# Mutating an antibody Fv against the S1 motif domain of exoribonuclease 2

The target was the S1 motif domain of exoribonuclease 2 from Aeromonas hydrophila subsp. hydrophila.

Target sequence (residues unprefixed below): DKVFNAEIIDVMRAGLKLRLRENGAVVFMPARHILDNKDRLECNWDNGRVYLDKTEVVYELGQIIEVKLTEAVEETRSLIAKPA

Starting Fv (heavy chain H:, light chain L:, each numbered sequentially): VH: EVQLLESGGGLVQPGGSLRLSCAASGFTFDDYYMSWVRQAPGKGLEWVSSISKYGANTYYADSVKGRFTISRDNSKNTLYLQMNSLRAEDTAVYYCARIGDGTIPFITAMDVWGQGTTVTVSS VL: QAVLTQPASLSASPGASASLTCTLRSGINVIDRRIYWYQQKPGSPPQYLLRYYSDSNKQQGSGVPSRFSGSKDASANAGILLISGLQSEDEADYYCMIALGNGRVFGGGTKLTVL

Computed backbone of the complex, before any changes:
């Protein structure tokens, strides 16, 4: 349940690559955690940005966001995050 | 029941400081972004500041940037607004508001409001 | 130039409908924006009414009667709050709001009088 401050270091169609500010660890936030919004958001992945309705930037490279770690994927040695 | 209760308003001279508090109850406080909105006497609503669930991100209207600091203490279910270098135009009722549940809070309505606390900045 | 412009006042009869407009300034297209509406009665804090993006993407506030509804007039670049079947308790100030950047911007408000 620990909350981390994370910098968005890559924006991909599969999700966001994040760097935890506390320790520098690289973690991944899958697209399913971004698109799981009750307001039925329409996101476009473009130029390091995630958009709402094509005009409003929701996430972008360099942004600090609050996340929780949910699991580790042994095959890729990756930590999975979701928005806090 | 869901409630927000502001306190800390009062009369202060220009250049002075004041700290507002907003006590939250009836919901899980750290699940929500929070905001302050003010209303000058006889005037409309003006958004002042917002804060993320754990305080990592804070946002301010240009009119208060550099003078006001929003903060929260999730262990006390309390939102704060530290107001420094107060001016006559800061005179208003200050409302605490909950930004509704969602991962993209700047598109989410302010769905619960407190009763407000009055700040008067006057010589 | 104000980001959101609302007429200062509007009058309508009990049982009639009122159509409250919220016009966005040039350079901000109403089609692309979620329009939020709030009601404020004298001596009380604002209360969330609804938001409107499109007919398939809208939200009614908790406990808000269905006679309150949102829409848009693209040719006027305006959001619209429609209140049908007006009742005396609908007499209030009404504010529109949009998200802009990382903040919020309110219109100046419309005082609705029910005569």
């Amino acid at each position: 349940d620990k909350v981390f401050n994370a910098e968005i270091i890559d924006v991909m169609r599969a999700g966001l690559k994040l760097r935890l500010r506390e320790n520098g660890a690289v973690v991944f936030m899958p697209a399913r955690h971004i698109l799981d919004n009750k307001d039925r958001l329409e996101c476009n992945w473009d130029n390091g940005r995630v958009y709402l309705d094509k005009t409003e930037v929701v996430y972008e490279l360099g942004q600090i966001i609050e996340v929780k770690l949910t699991e580790a994927v042994e095959e890729t040695r990756s930590l999975i995050a979701k928005p806090a | 029941e869901v409630q927000l209760l502001e306190s800390g308003g009062g009369l202060v001279q220009p250049g002075g400081s004041l700290r507002l508090s907003c006590a939250a109850s009836g919901f899980t406080f750290d699940d929500y972004y929070m905001s302050w909105v003010r209303q000058a006497p006889g005037k409309g609503l003006e958004w002042v500041s917002s804060i993320s669930k754990y305080g990592a991100n804070t946002y301010y209207a240009d009119s208060v940037k550099g003078r006001f600091t929003i903060s929260r203490d999730n262990s006390k279910n309390t939102l704060y607004l530290q107001m420094n270098s107060l001016r006559a135009e800061d005179t208003a009722v200050y409302y605490c508001a909950r930004i509704g549940d969602g991962t993209i809070p700047f598109i989410t309505a302010m769905d619960v409001w407190g009763q407000g606390t009055t700040v008067t900045v006057s010589s | 130039q104000a980001v959101l412009t609302q007429p200062a006042s509007l009058s309508a009869s009990p049982g009639a409908s009122a159509s409250l407009t919220c016009t966005l300034r040039s350079g901000i297209n109403v089609i692309d924006r979620r329009i939020y509406w709030y009601q404020q009665k004298p001596g009380s804090p604002p209360q969330y009414l609804l938001r409107y993006y499109s007919d398939s993407n809208k939200q009614q506030g908790s406990g808000v009667p269905s006679r309150f509804s949102g829409s848009k007039d693209a040719s006027a670049n305006a959001g619209i709050l429609l209140i049908s079947g007006l009742q005396s308790e609908d007499e209030a100030d009404y504010y529109c709001m949009i998200a802009l950047g990382n903040g919020r911007v309110f219109g100046g408000g419309t005082k609705l009088t029910v005569l």

All structures and binding outcomes here were computational predictions, and none was measured.

## Step 1: H:Gly55→Arg, H:Phe106→Gly, L:Asn57→Ser

Originally, H:Gly55 hydrogen-bonded to the target's Glu66 through its backbone, H:Phe106 rested on Val58, and L:Asn57 grazed Asp39 and Arg40. What happened to predicted binding was that it went down.

L:Ser57 bonded to the backbone of Asp39 and Arg40, but the binder shifted and lost packing against Leu52. Burying less hydrophobic surface may have outweighed the new bonds. The starting Fv remained the working design.

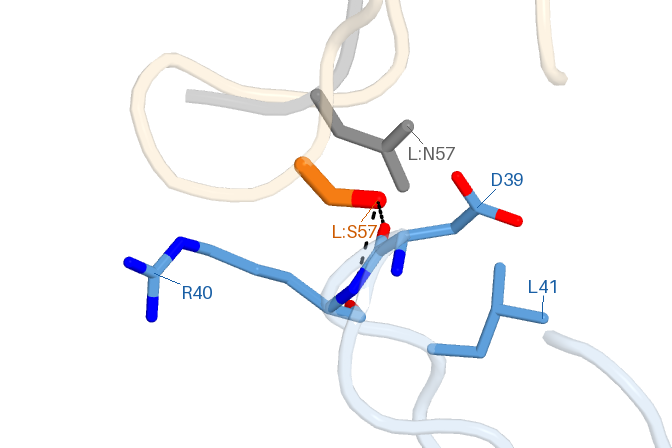
L:Asn57→Ser, with the old side chain gray, the new one orange, and target Asp39, Arg40 and Leu41 blue. Here and below, any dashes link polar atoms that lie close in one sampled model; only those that persist from model to model count as bonds in the text.

## Step 2: H:Asn57→Ser, H:Thr103→Lys, L:Ile31→Gly, L:Leu100→Ile

H:Asn57 bonded to the Ile64 backbone, H:Thr103 brushed Ile34 and Tyr59, and neither light-chain residue made lasting contact. On a quick pass, the set probably hurt predicted binding.

H:Ser57 kept its bond and H:Lys103 reached the Leu35 backbone as the binder shifted. These contacts offered no clear explanation.

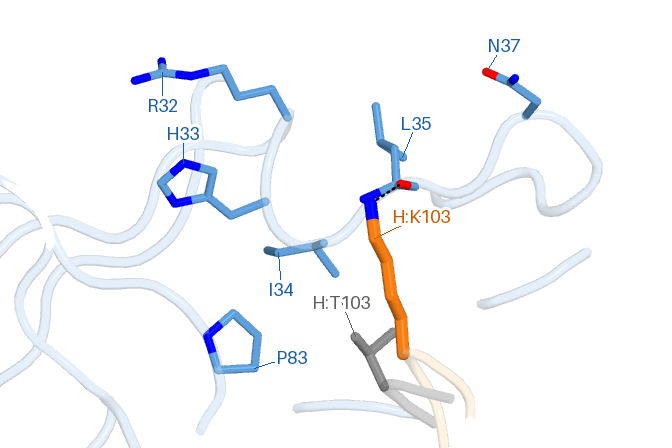
H:Thr103→Lys beside target Ile34 and Leu35.

## Step 3: H:Gly55→Asn, H:Phe106→Tyr, L:Gly101→Asn

H:Gly55 bonded to Glu66, H:Phe106 covered Val58, and L:Gly101 skimmed Glu56. Versus the working design, this variant was predicted to be the weaker binder.

H:Tyr106 bonded to the backbone of Val57 and Val58, but H:Asn55 lost the Glu66 bond. Glycine's backbone freedom may have helped CDR-H2 curl around that carboxylate.

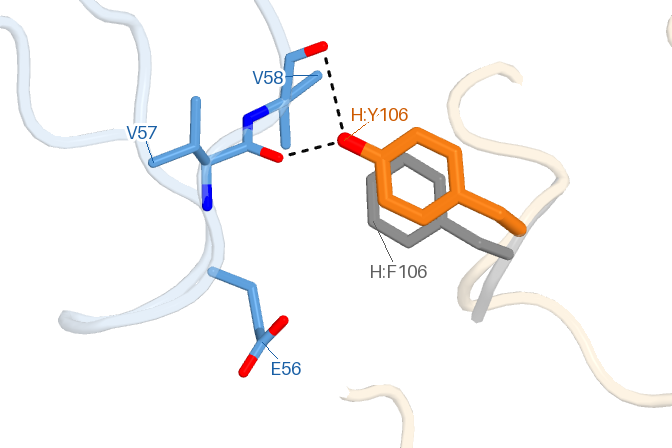
H:Phe106→Tyr beside target Val57 and Val58.

## Step 4: H:Phe106→Ile, H:Ile107→Val, H:Ala109→Pro, L:Asn102→Phe

H:Phe106 lay against Val58 and H:Ile107 against Leu52, while the other two lacked stable contacts. What happened to predicted binding was that it went up, making this the working design.

L:Phe102 settled onto Val57 and H:Val107 still reached Leu52, though H:Ile106 had no consistent partner. The new hydrophobic contact or a proline-stiffened CDR-H3 could have helped, but neither was tested alone.

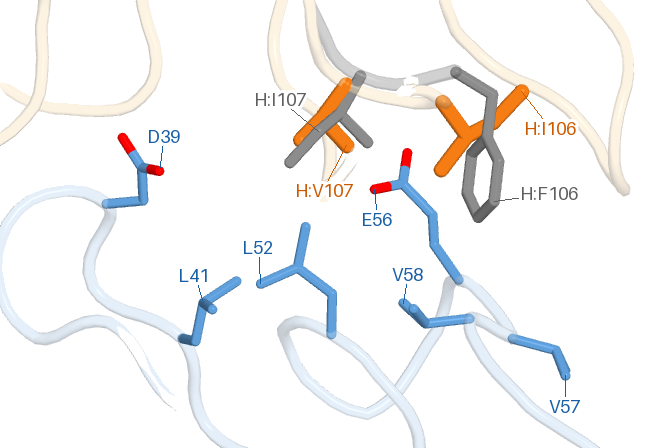
H:Ile107→Val and H:Phe106→Ile near target Leu52 and Val58.

## Step 5: H:Lys53→Gln, L:Ser56→Gln, L:Asn57→Tyr

H:Lys53 bonded to Glu66 through its backbone and also to the Ala84 backbone. L:Ser56 had no regular partner, and L:Asn57 grazed Asp39 and Arg40. A quick pass showed a large drop in predicted binding.

The binder could not be placed reliably, leaving no contacts to interpret. Disturbing CDR-H2 was one possible cause.

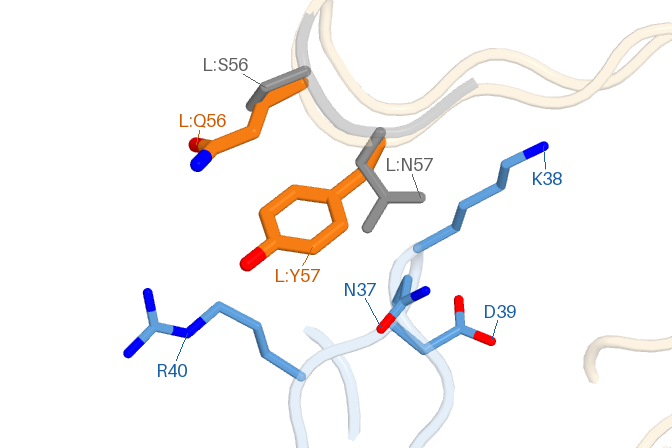
L:Asn57→Tyr and L:Ser56→Gln near target Asp39 and Arg40, with the old binder overlaid on the new pose.

## Step 6: L:Arg33→Asn, L:Tyr53→Asn, L:Ala99→Lys

L:Arg33 formed a salt bridge with Glu56, L:Tyr53 leaned on Asp53, and L:Ala99 brushed Glu56. Versus the working design, this variant was modelled as the weaker binder.

L:Lys99 reached Glu56 and the Val57 backbone, but both asparagines made only glancing contact, and CDR-H3 lost contacts with Asp36, Leu41 and Leu52. The shorter, neutral side chains plausibly suited this acidic stretch less well.

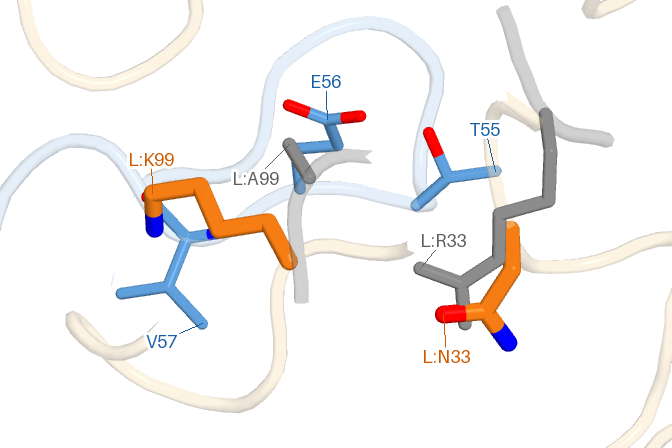
L:Ala99→Lys and L:Arg33→Asn beside target Thr55, Glu56 and Val57.

## Step 7: L:Asp32→Arg, L:Arg34→Trp, L:Ser56→Tyr, L:Ala99→Arg

L:Asp32 touched Thr55, while L:Arg34 lay on Leu52 and paired with Asp53. The other two made little contact. What happened to predicted binding was that it fell steeply.

No dependable complex emerged. Tryptophan could not supply arginine's salt bridge, and four enlarged side chains may have crowded the interface.

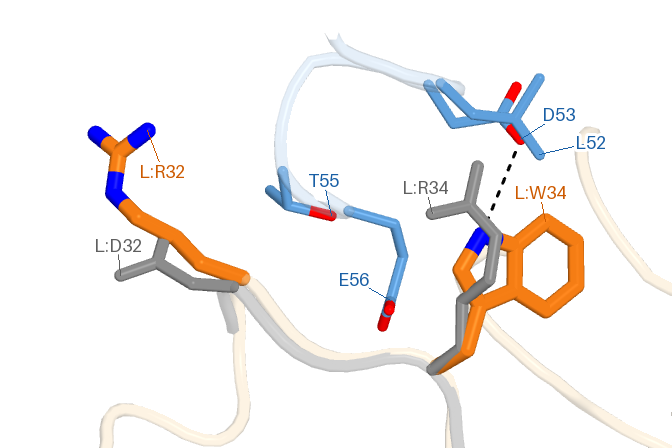
L:Arg34→Trp and L:Asp32→Arg near target Asp53 and Thr55, with the old binder overlaid on the new pose.

## Step 8: H:Thr103→Lys, L:Ala99→Val

H:Thr103 hydrogen-bonded to Asp36, and L:Ala99 skimmed Glu56. On a quick pass, this pair hurt predicted binding.

H:Lys103 traded Asp36 for backbone bonds to Arg32 and Leu35, H:Ile104 left Leu41, and L:Val99 gained nothing. With new contacts appearing elsewhere, the cause stayed unclear.

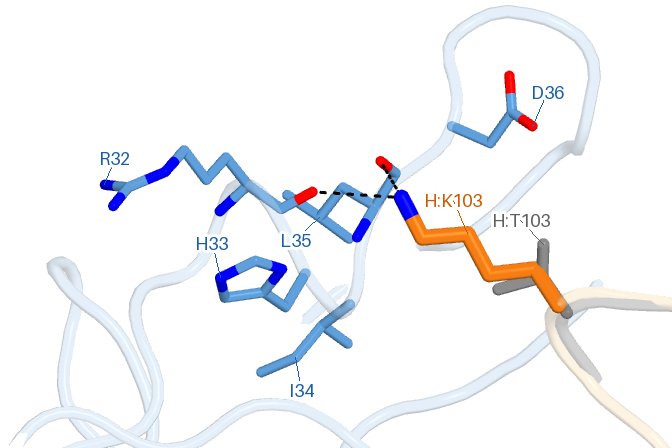
H:Thr103→Lys beside target Arg32, Leu35 and Asp36.

## Step 9: H:Asn57→Thr, L:Ala99→Phe, L:Phe102→Asn

H:Asn57 bonded to the Ile64 backbone, L:Ala99 grazed Glu56, and L:Phe102 covered Val57. Versus the working design, this variant was predicted to be the stronger binder and was carried forward.

H:Thr57 kept its bond, L:Phe99 pressed against Glu56, and the L:Gly101 backbone gained a bond to Glu56. A closer fit around that glutamate may have outweighed losing the Val57 contact.

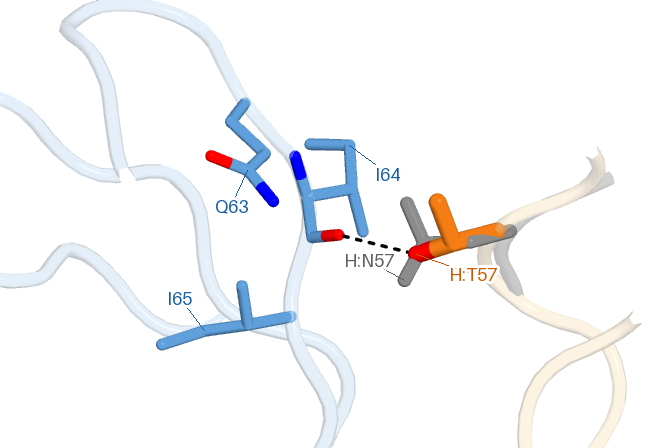
H:Asn57→Thr beside target Gln63, Ile64 and Ile65.

## Step 10: L:Asp32→Lys, L:Gly101→His

L:Asp32 rested on Thr55, and the L:Gly101 backbone bonded to Glu56. What happened to predicted binding was that it stayed about level, so the working design was kept.

Both contacts survived, suggesting that neither needed a particular side chain. Gains around Asp39 to Leu41 may have offset the lost bond between H:Thr57 and Ile64.

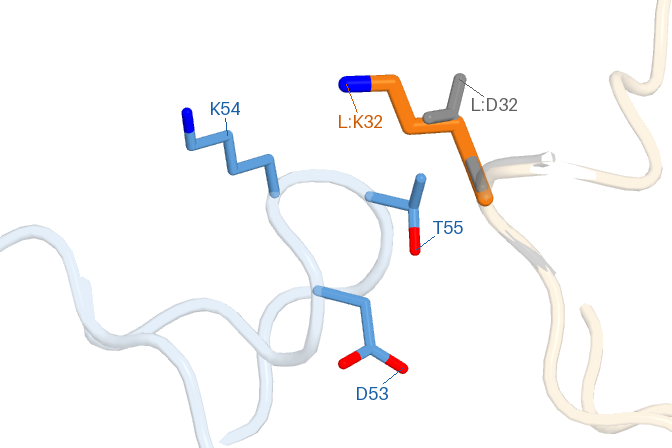
L:Asp32→Lys beside target Asp53, Lys54 and Thr55.

## Step 11: H:Lys53→Glu, L:Arg33→His, L:Arg34→Phe, L:Tyr53→Asn

H:Lys53 held Glu66 and Ala84, L:Arg33 paired with Glu56, L:Arg34 paired with Asp39 and Asp53, and L:Tyr53 touched Arg40 and Asp53. A quick pass showed predicted binding suffering badly.

The binder's position became uncertain. Removing three positive charges and adding a negative one likely made a poor match for these acidic partners.

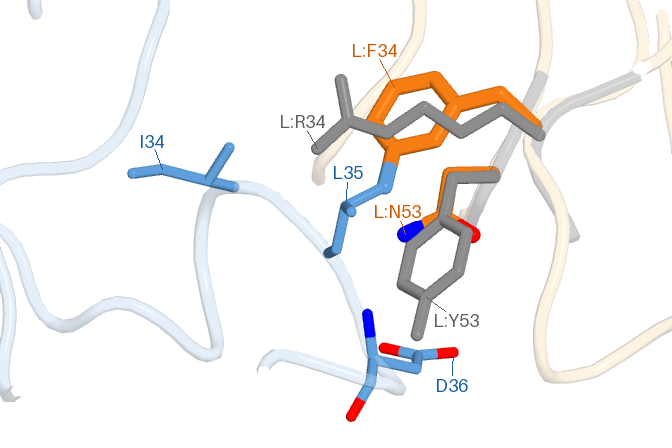
L:Arg34→Phe and L:Tyr53→Asn near target Ile34, Leu35 and Asp36, with the old binder overlaid on the new pose.

## Step 12: H:Thr103→Lys, L:Gly101→Asn

H:Thr103 bonded to Asp36, and the L:Gly101 backbone to Glu56. Versus the working design, this variant was predicted to bind about equally well and was not adopted.

H:Lys103 bonded to the Leu35 backbone instead, and L:Asn101 kept the Glu56 bond. In this setting, the exchange looked roughly even.

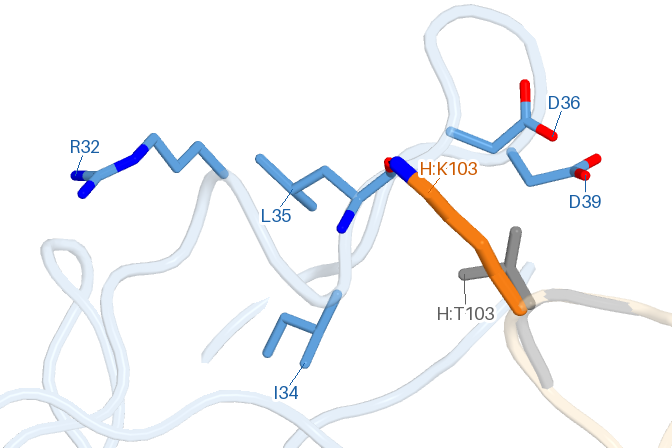
H:Thr103→Lys beside target Leu35 and Asp36.

## Step 13: H:Lys53→His, H:Ile104→Tyr

H:Lys53 engaged Glu66 and Ala84, while H:Ile104 sat against Leu41 and Val58. What happened to predicted binding was that it dropped sharply.

There was no trustworthy arrangement to inspect. Every variant replacing H:Lys53 had ended this way, hinting that lysine's reach or charge mattered, although it was never changed alone.

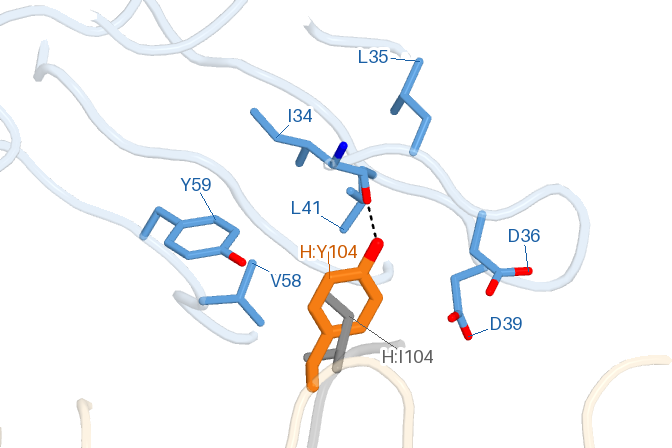
H:Ile104→Tyr near target Leu41, Val58 and Tyr59.

## Step 14: H:Thr103→Asn, H:Ile104→Tyr, L:Asp32→Ser, L:Gly101→Asn

H:Thr103 bonded to Asp36, H:Ile104 touched Leu41 and Val58, L:Asp32 met Thr55, and L:Gly101 bonded to Glu56. On a quick pass, the combination hurt predicted binding.

H:Tyr104 additionally reached Ile34, Asp36 and Tyr59, but H:Asn103 lost the Asp36 bond, and light-chain packing on Leu52, Asp53 and Glu56 was lost. The bulky ring may have gained its contacts at the light chain's expense.

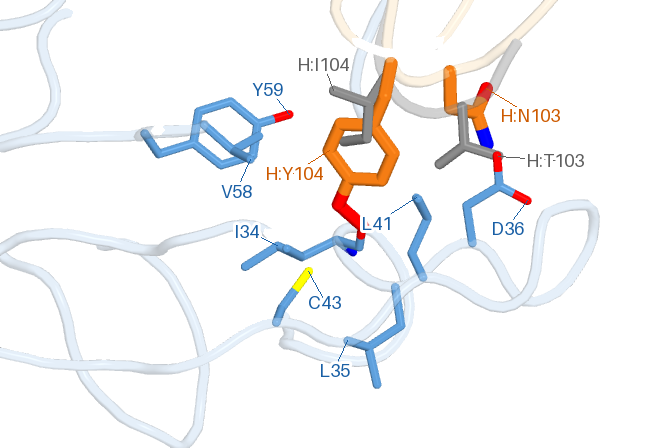
H:Ile104→Tyr and H:Thr103→Asn near target Ile34, Asp36 and Val58.

## Step 15: L:Leu100→Ile, L:Asn102→Phe

L:Leu100 brushed Glu56, and L:Asn102 had no lasting partner. Versus the working design, this variant was predicted to be slightly stronger and replaced it.

L:Phe102 lay along Val57, Val58, Tyr59 and Glu60, while L:Ile100 made no stable contact. Covering that strand probably helped, partly offset by L:Arg33 and L:Gly101 losing their bonds to Glu56.

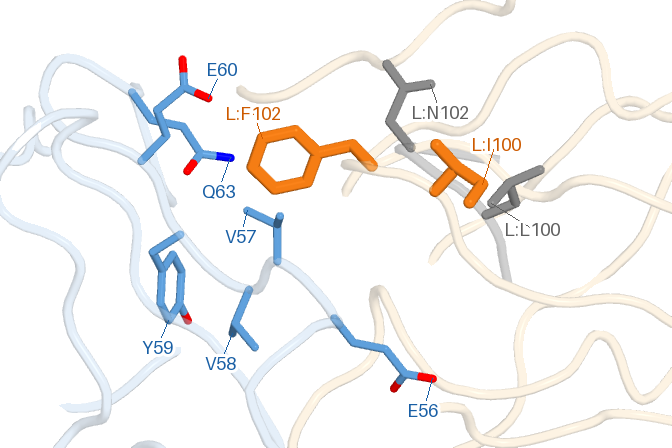
L:Asn102→Phe and L:Leu100→Ile beside target Glu56 through Glu60.

## Step 16: H:Tyr54→Val, L:Arg33→Tyr, L:Phe99→His

H:Tyr54 covered Val3 and Glu66, L:Arg33 rested on Thr55, and L:Phe99 now only grazed Glu56. What happened to predicted binding was that it fell a long way.

All three replacements kept those partners, so their contacts did not explain the drop. L:Arg34 moved close to the target's Arg40, possibly adding repulsion.

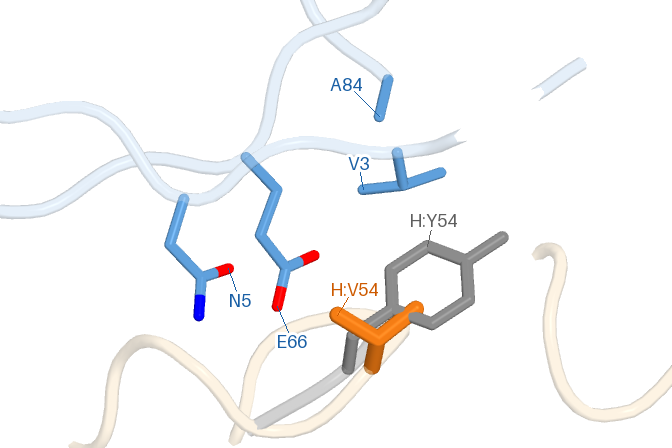
H:Tyr54→Val beside target Val3 and Glu66.

## Step 17: H:Gly55→Ile, L:Asp32→Leu, L:Arg34→Tyr, L:Gly101→Val

The backbones of H:Gly55 and L:Asp32 bonded to Glu66 and Thr55, respectively. L:Arg34 paired with Asp53 and Glu56, and L:Gly101 skimmed Val57. A quick pass showed a heavy loss in predicted binding.

Both backbone bonds persisted, but L:Tyr34 replaced the salt bridges with hydrogen bonds to Arg40 and Asp53. The missing charge, or strain from branched H:Ile55, could have been responsible.

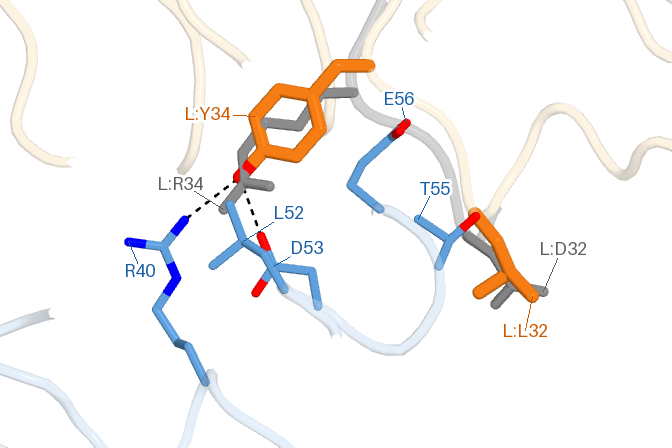
L:Arg34→Tyr and L:Asp32→Leu near target Asp53, Thr55 and Glu56.

## What the predictions favored

The best design came from step 15 and was predicted to bind far better than the start, with moderate confidence in its interface. It carried H:Asn57→Thr, H:Phe106→Ile, H:Ile107→Val, H:Ala109→Pro, L:Ala99→Phe, L:Leu100→Ile and L:Asn102→Phe.

Final sequence: VH: EVQLLESGGGLVQPGGSLRLSCAASGFTFDDYYMSWVRQAPGKGLEWVSSISKYGATTYYADSVKGRFTISRDNSKNTLYLQMNSLRAEDTAVYYCARIGDGTIPIVTPMDVWGQGTTVTVSS VL: QAVLTQPASLSASPGASASLTCTLRSGINVIDRRIYWYQQKPGSPPQYLLRYYSDSNKQQGSGVPSRFSGSKDASANAGILLISGLQSEDEADYYCMIFIGFGRVFGGGTKLTVL

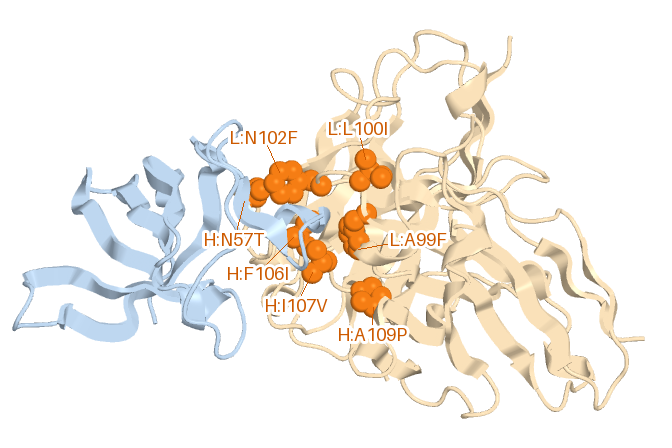
The final complex, with the target pale blue, the binder pale orange and side chains differing from the start as orange spheres.

Because mutations always came in groups, preferences at single positions remained inferences. The predictions favored an unchanged CDR-H2 from H:Ser52 to H:Ala56, holding Glu66 largely through backbone hydrogen bonds, with H:Lys53 reaching Ala84 and H:Tyr54 covering Val3. They also favored positively charged L:Arg34 facing Asp53 and Glu56, supported by aromatic L:Tyr53.

Around Leu52, Glu56 and Val58, the preferred side chains were the aliphatic H:Ile104, H:Ile106 and H:Val107, with aromatic L:Phe102 along the Val57 to Glu60 strand. L:Asp32, L:Gly101 and H:Thr103 tolerated some polar substitutions. The predictions argued against replacing H:Lys53 or H:Gly55, swapping L:Arg34 for an aromatic, or enlarging H:Ile104 to tyrosine.